How does a small helical protein hold on to a surface that is part grease and part charge? This site on a DNA binding protein from Tripterygium wilfordii combines a long helix, where alanines and larger nonpolar side chains lie among arginines, with neighbouring strands and loops bearing histidines and a tryptophan. A binder must cover the nonpolar patches while giving the polar groups it buries something to pair with.

The target sequence: MNLPPTSAASAGECGNCGTQKGWVLHHVRLRGIHRRLCTSCVLRLHPAYFCPSCFVLYDSPPPHTSRRVSCSSCSSFAHPHCVKSLQLSQSPYLCPPCADSNFSFFDVTDHVIDKKLALALLCATRIASASMAKAVLVARSEAERRVREAVVAKKRAREALEHVASFEKEKLRKKEKQLLQQSMKIEVEKSESAAPI

The starting binder, 89 residues long: MDETYYLLFVLYHELIEKQYKKYIELLEELVKLNGDDNDDTERERYKIFQKKIKKLQKKSDKLYEFLKELEREMRRRRRRRRRRRRRRR

Structure prediction before any mutation:
Amino acid sequence: MNLPPTSAASAGECGNCGTQKGWVLHHVRLRGIHRRLCTSCVLRLHPAYFCPSCFVLYDSPPPHTSRRVSCSSCSSFAHPHCVKSLQLSQSPYLCPPCADSNFSFFDVTDHVIDKKLALALLCATRIASASMAKAVLVARSEAERRVREAVVAKKRAREALEHVASFEKEKLRKKEKQLLQQSMKIEVEKSESAAPI
Amino acid sequence: MDETYYLLFVLYHELIEKQYKKYIELLEELVKLNGDDNDDTERERYKIFQKKIKKLQKKSDKLYEFLKELEREMRRRRRRRRRRRRRRR
Repeated sequence: MNLPPTSAASAGECGNCGTQKGWVLHHVRLRGIHRRLCTSCVLRLHPAYFCPSCFVLYDSPPPHTSRRVSCSSCSSFAHPHCVKSLQLSQSPYLCPPCADSNFSFFDVTDHVIDKKLALALLCATRIASASMAKAVLVARSEAERRVREAVVAKKRAREALEHVASFEKEKLRKKEKQLLQQSMKIEVEKSESAAPI
Repeated sequence: MDETYYLLFVLYHELIEKQYKKYIELLEELVKLNGDDNDDTERERYKIFQKKIKKLQKKSDKLYEFLKELEREMRRRRRRRRRRRRRRR
């Protein structure tokens, strides 16, 4: 009757907002954590990566403060030309999520994706792709470092084994010398006891 | 063979990145088509792109699950190494 709480994230649920209505779930690496996020959450969690008006991604480094219009409530910012009418109104700029708590960047209701929805989806996908490209570079750098450490460790292990082998060789040589001395002592005793007199 | 796990880790990250490049190609095409078509053309385009994107997502999800398993195994091997080093002393 009562179902246990589900970990519905594997069943198409956004790992941030919990929606199951996501058109697609993006794989994003955010602060070293792998996440599966709907399009709206990808965009909400990456303020300052894109213009909220046109969905164009900013290059790195971001534009200087004089070349952008900053949201007064969060770290996002827009192109001045994209929000020029708001600047003329003398109102402080608020990005769409900050201006309306019910705002969603991506909400497909009629099985149609218009240009604005397509741009939002493309922007989120480019953010996810760039996240994975960075993760590749980090993984490669770590793999290269670990390979170098393994080469050094193998060299040191070989040298240690050679050192142990030389100790065992010297130990054997000393035992052989000791046995030879014992053999010569026995032969001298036989010669002395065999002498008639 | 910790080196092998690190190389596989790189390869699976690269495969996931490759899937995202395919997503981008499909979406760039969608953006170019613009919404000036009639509703029936847009609905058919939506269905076609949804099917293609879901196939790519299914592949990405499988690769990601294998990557998670690889990451867990790498962590377990690192812990075993630290425990063995301490027991040698």

Every structure and binding outcome here comes from computation, and none from laboratory measurement. The binder's first helix lies along the target's long helix, and its second faces the strands and loops. Each candidate adds mutations to the baseline, the best binder so far.

Q: Can E17D+F49H be regarded as beneficial for engaging the target?

A: No, it is predicted to be inconsequential. The binder's E17 rests against target A133 and V136, and the shorter aspartate reaches only V136. Binder F49 merely grazes target W23, so little is given up when histidine makes no lasting contact there.

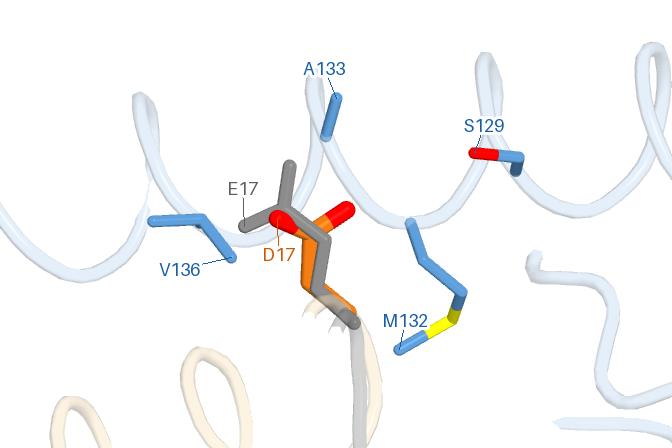
E17D beside target S129, M132, A133 and V136, with the old side chain gray, the new one orange and target residues blue. These views use one predicted model apiece and draw its polar contacts as dashes; a bond that most other predictions lack is treated as absent in the text.

Q: Is the Y64L variant a weaker or stronger partner for the target?

A: Weaker, the prediction suggests. The binder's Y64 lies against target H27 and H34 and hydrogen-bonds to the H34 backbone. Leucine touches both histidines and target R36 but cannot make that bond. A flat ring with a polar tip seems to suit this polar corner better than a branched hydrocarbon.

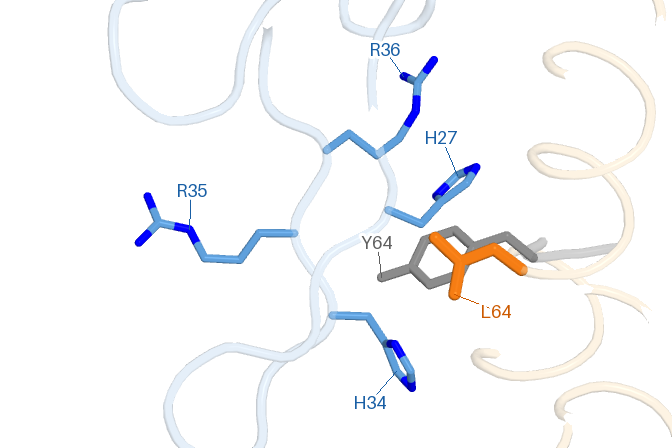
Y64L with target H27, H34, R35 and R36.

Q: How does L27I+Q50I affect the binder compared with the baseline?

A: It probably matches the baseline in predicted binding. Binder I27 meets target L121, L122 and T125 just as leucine does, and binder I50 takes over glutamine's contact with target W23. The same surfaces stay covered, which may explain the tie.

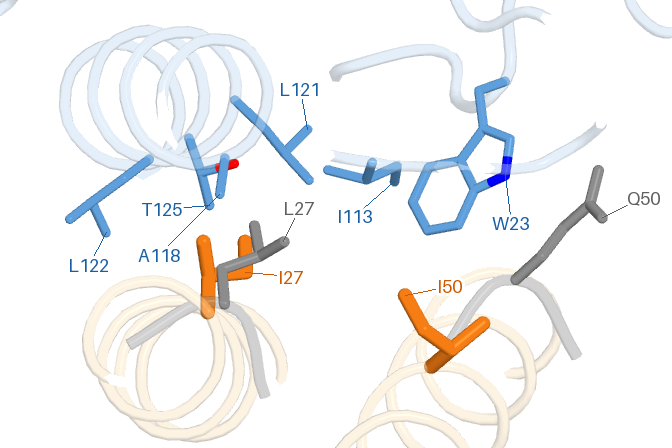
L27I+Q50I with target W23, L121, L122 and T125.

Q: True or false: H13Y+D61E would outperform the baseline in binding the target.

A: False, the two are predicted to tie. Binder Y13 keeps histidine's contacts with target M132, A135 and V136 and adds hydrogen bonds to target R29 and H34. Binder E61 preserves aspartate's salt bridge with target R36 but loses its hydrogen bond to target H27. A gain and a loss may be cancelling.

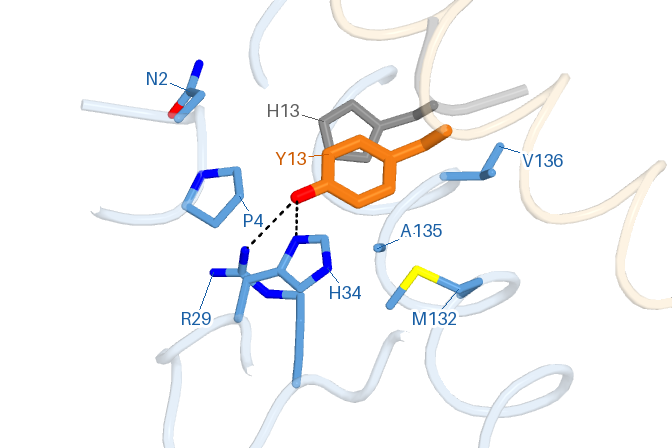
H13Y with target R29, H34, M132, A135 and V136.

Q: If the baseline acquires H13I, which way does binding move?

A: Probably nowhere; the prediction stays flat. Isoleucine at binder position 13 retains target A135 and V136 and trades M132 for H34. Making this side chain purely nonpolar apparently brings no net benefit.

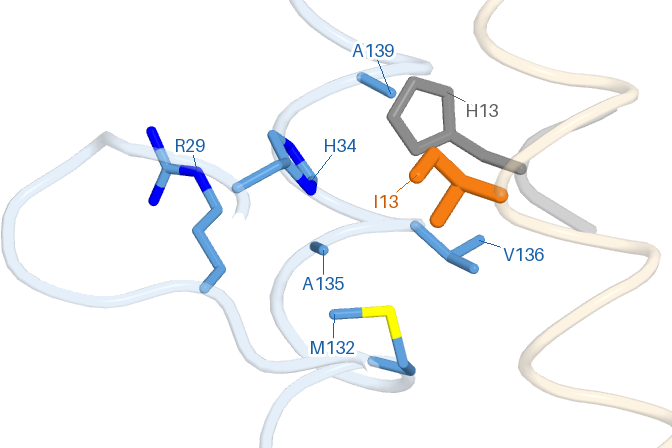
H13I with target H34, M132, A135 and V136.

Q: Can Y20L+Y46L be counted as a benefit to binding?

A: No, it is predicted to be detrimental. The binder's Y20 spans target H27, T125, A128 and S129 and hydrogen-bonds to the H27 backbone, whereas leucine reaches only S129 and M132. Binder Y46 hydrogen-bonds to target W23 and nestles against V108, H111 and I113, whereas leucine just brushes I113. Both positions lose reach and a polar bond, so we cannot assign the blame to either.

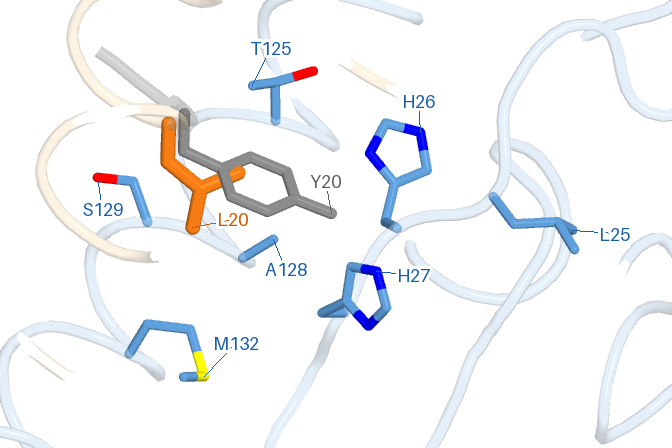
Y20L with target H27, T125, A128, S129 and M132.

Q: Does H13Y by itself make a weaker or stronger partner?

A: Stronger, by the prediction, and it becomes the baseline. The binder's tyrosine keeps histidine's hold on target M132, A135 and V136 while extending to R29 and H34, hydrogen-bonding to both. Its long ring and hydroxyl plausibly serve nonpolar and polar neighbours together, as isoleucine cannot. The result also suggests that D61E masked this benefit earlier.

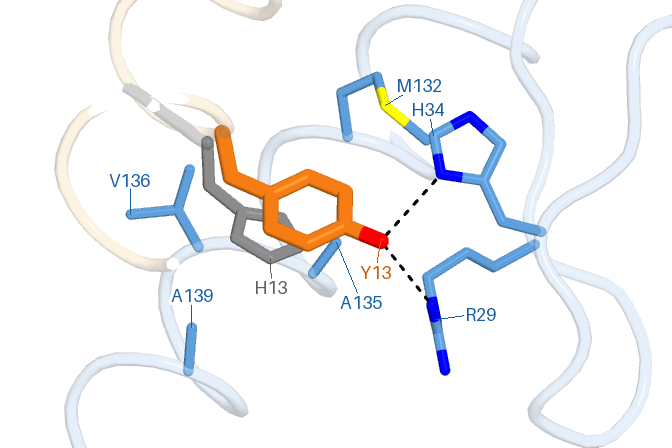
H13Y with target R29, H34, M132, A135, V136 and A139.

Q: How does E17K+S60I compare with this baseline?

A: It is expected to match it. Lysine at binder position 17 gives up glutamate's contacts with target A133 and V136, while binder position 60 only skims target H27 as either serine or isoleucine. Binder Y13 also loses touch with target H34. Even a charge reversal at 17 seems tolerable in this pairing.

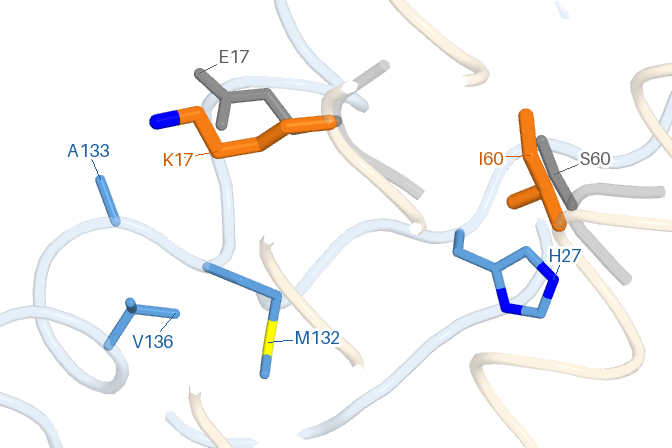
E17K+S60I with target H27, M132, A133 and V136.

Q: True or false: K54L+S60I would outperform the baseline.

A: True, it is predicted to do so, and both mutations join H13Y in the baseline. Binder K54 scarcely reaches target A9, L54 only grazes target W23 and V24, and position 60 remains marginal to target H27. Elsewhere, binder L30 picks up target I113, binder R43 hydrogen-bonds to the backbone of target D110, and binder Y13 exchanges target H34 for A139.

The mutated residues' own contacts do not explain the gain. The binder may settle differently against the target, but neither mutation is tested alone.

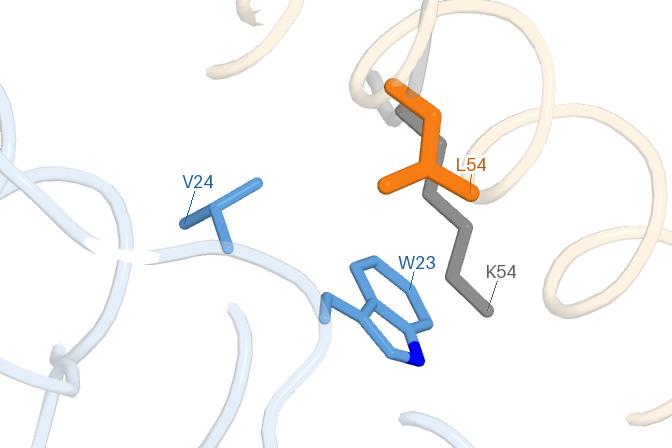
K54L with target W23 and V24.

Q: Suppose the baseline acquires Y20S+L30W: which way does binding go?

A: Downward, most likely, according to the model. Binder Y20 now covers target T125, A128, S129 and M132, and little serine hardly reaches S129. Tryptophan at binder position 30 keeps leucine's contact with target I113 but loses A118. Uncovering the target helix at position 20 is a plausible cost, echoing the candidate with Y20L, though the tryptophan may share responsibility.

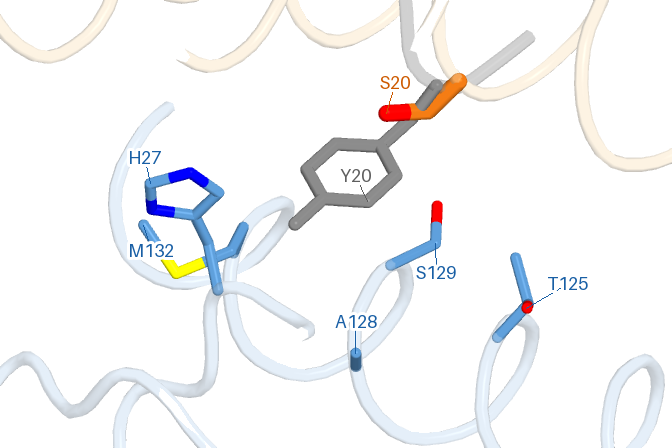
Y20S with target T125, A128, S129 and M132.

Q: Can E14P+Y46H be regarded as beneficial?

A: No, the computed effect is detrimental. Proline removes the salt bridge from binder E14 to target R140 and, lacking a backbone NH, tends to disrupt a helix. Histidine at binder position 46 keeps none of tyrosine's steady contacts with target W23 and the loop around I113, although binder Q50 gains hydrogen bonds to that loop's backbone. Either mutation could contribute to the decline.

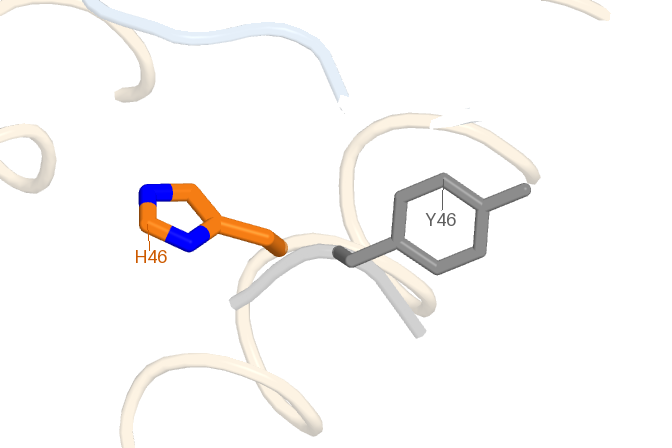
Y46H with the old binder laid onto the new pose and no target residue near enough to draw.

Q: Is the E17L+N34V variant a weaker or stronger partner?

A: Apparently neither, in the prediction. Binder L17 extends glutamate's current contact with target M132 to A133 and V136, and binder V34 sits against target D114 and K115 as asparagine does. Meanwhile binder E42 and R43 slip off target V112. Extra nonpolar contact at 17 need not mean a better interface overall.

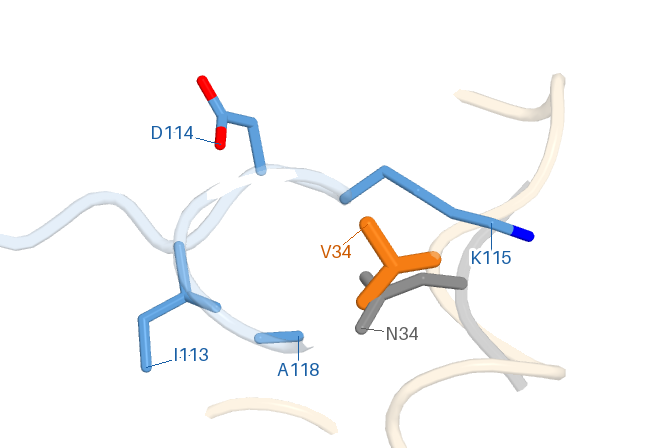
N34V with target D114 and K115.

Q: How does Y46I+Q50W measure up against the baseline?

A: It probably matches it, as modelled. Binder I46 abandons tyrosine's site and touches target M1 instead. Binder W50 keeps glutamine's contact with target W23 and spreads onto L3, I113 and L121. The large ring may be making up for the tyrosine, or the tyrosine may matter less than its contacts suggest.

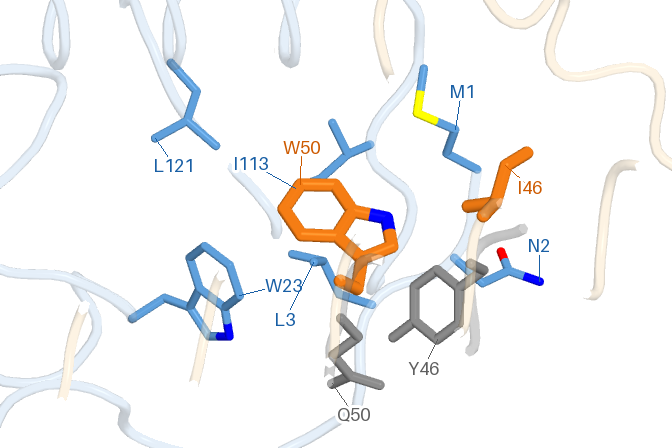
Y46I+Q50W, with the old binder laid onto the new pose, beside target M1, L3, W23, I113 and L121.

Q: True or false: Y46R would bind better than the baseline.

A: False, the prediction is a tie. Arginine loses the binder tyrosine's hydrogen bond and packing with target W23 and only brushes V112 and I113. Backbone hydrogen bonds appear from binder Q50 to target H111 and I113, and from binder N34 to target D114, perhaps compensating.

So Y46 is replaceable despite looking like an anchor. That shifts suspicion toward Y20L and E14P in the earlier pairs, without proving the case.

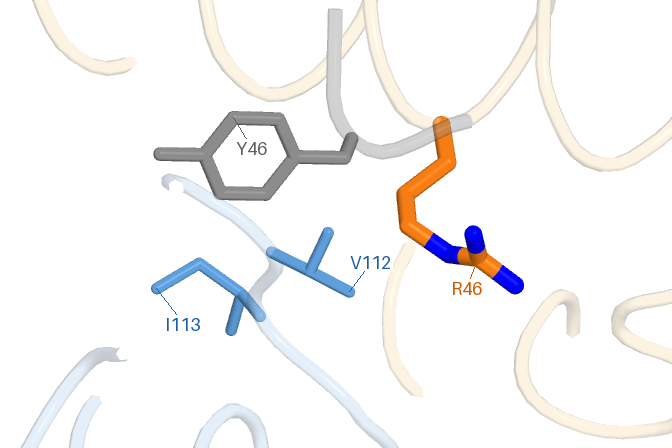
Y46R with target V112 and I113.

Q: Were the baseline to acquire D61M, where would binding head?

A: Downward, the calculation suggests. The binder's D61 hydrogen-bonds to target H27 and forms a salt bridge with target R36. Uncharged methionine does neither and makes only glancing contact with those residues and target A11. Together with the apparent cost of D61E, this points to both the charge and the short reach of aspartate mattering.

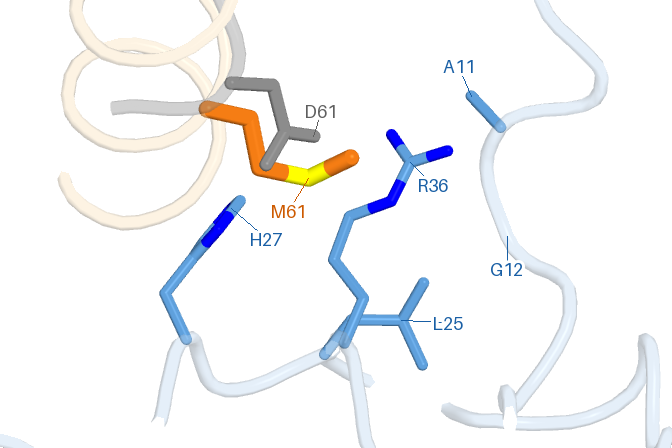
D61M with target A11, H27 and R36.

The best design overall carries H13Y+K54L+S60I. It is predicted to bind better than the starting design, and its interface is modelled with confidence.

Its sequence: MDETYYLLFVLYYELIEKQYKKYIELLEELVKLNGDDNDDTERERYKIFQKKILKLQKKIDKLYEFLKELEREMRRRRRRRRRRRRRRR

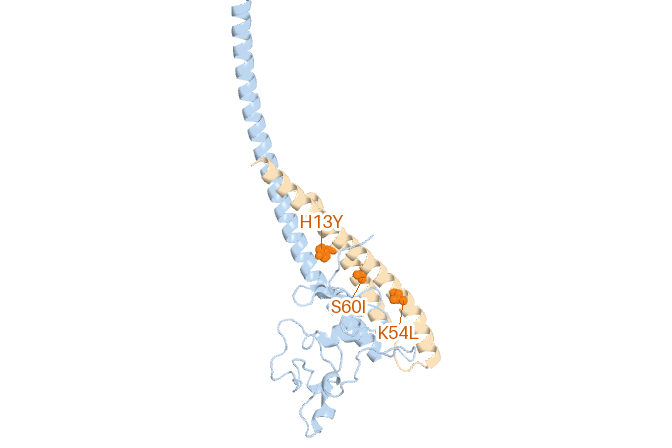
The whole final complex, with the target pale blue, the binder pale orange and the side chains changed by H13Y+K54L+S60I as orange spheres.

What, then, does this target want? Along its long helix, the predictions favor broad aromatic side chains: binder Y13 over target A135, V136 and A139, and probably binder Y20 over target T125, A128, S129 and M132. The early hydrogen bonds of Y13 are absent from the final model, so its benefit may owe more to shape. Aliphatic binder residues at 27, 30 and 31 cover the patch around target A118 and L122, and binder E14 and E28 pair with target R140 and R126, though none of these is tested alone.

At the strands, the predictions favor precise polar chemistry, with binder D61 meeting target H27 and R36, and binder Y64 against target H27 and H34. They also favor binder L54 and I60 as a pair, for unclear reasons. Binder positions 17, 34, 46 and 50 accept some very different side chains. The changes to avoid are an aliphatic residue at 64, loss of the aspartate at 61 and, on evidence from paired mutations only, a smaller side chain at 20 or a proline at 14.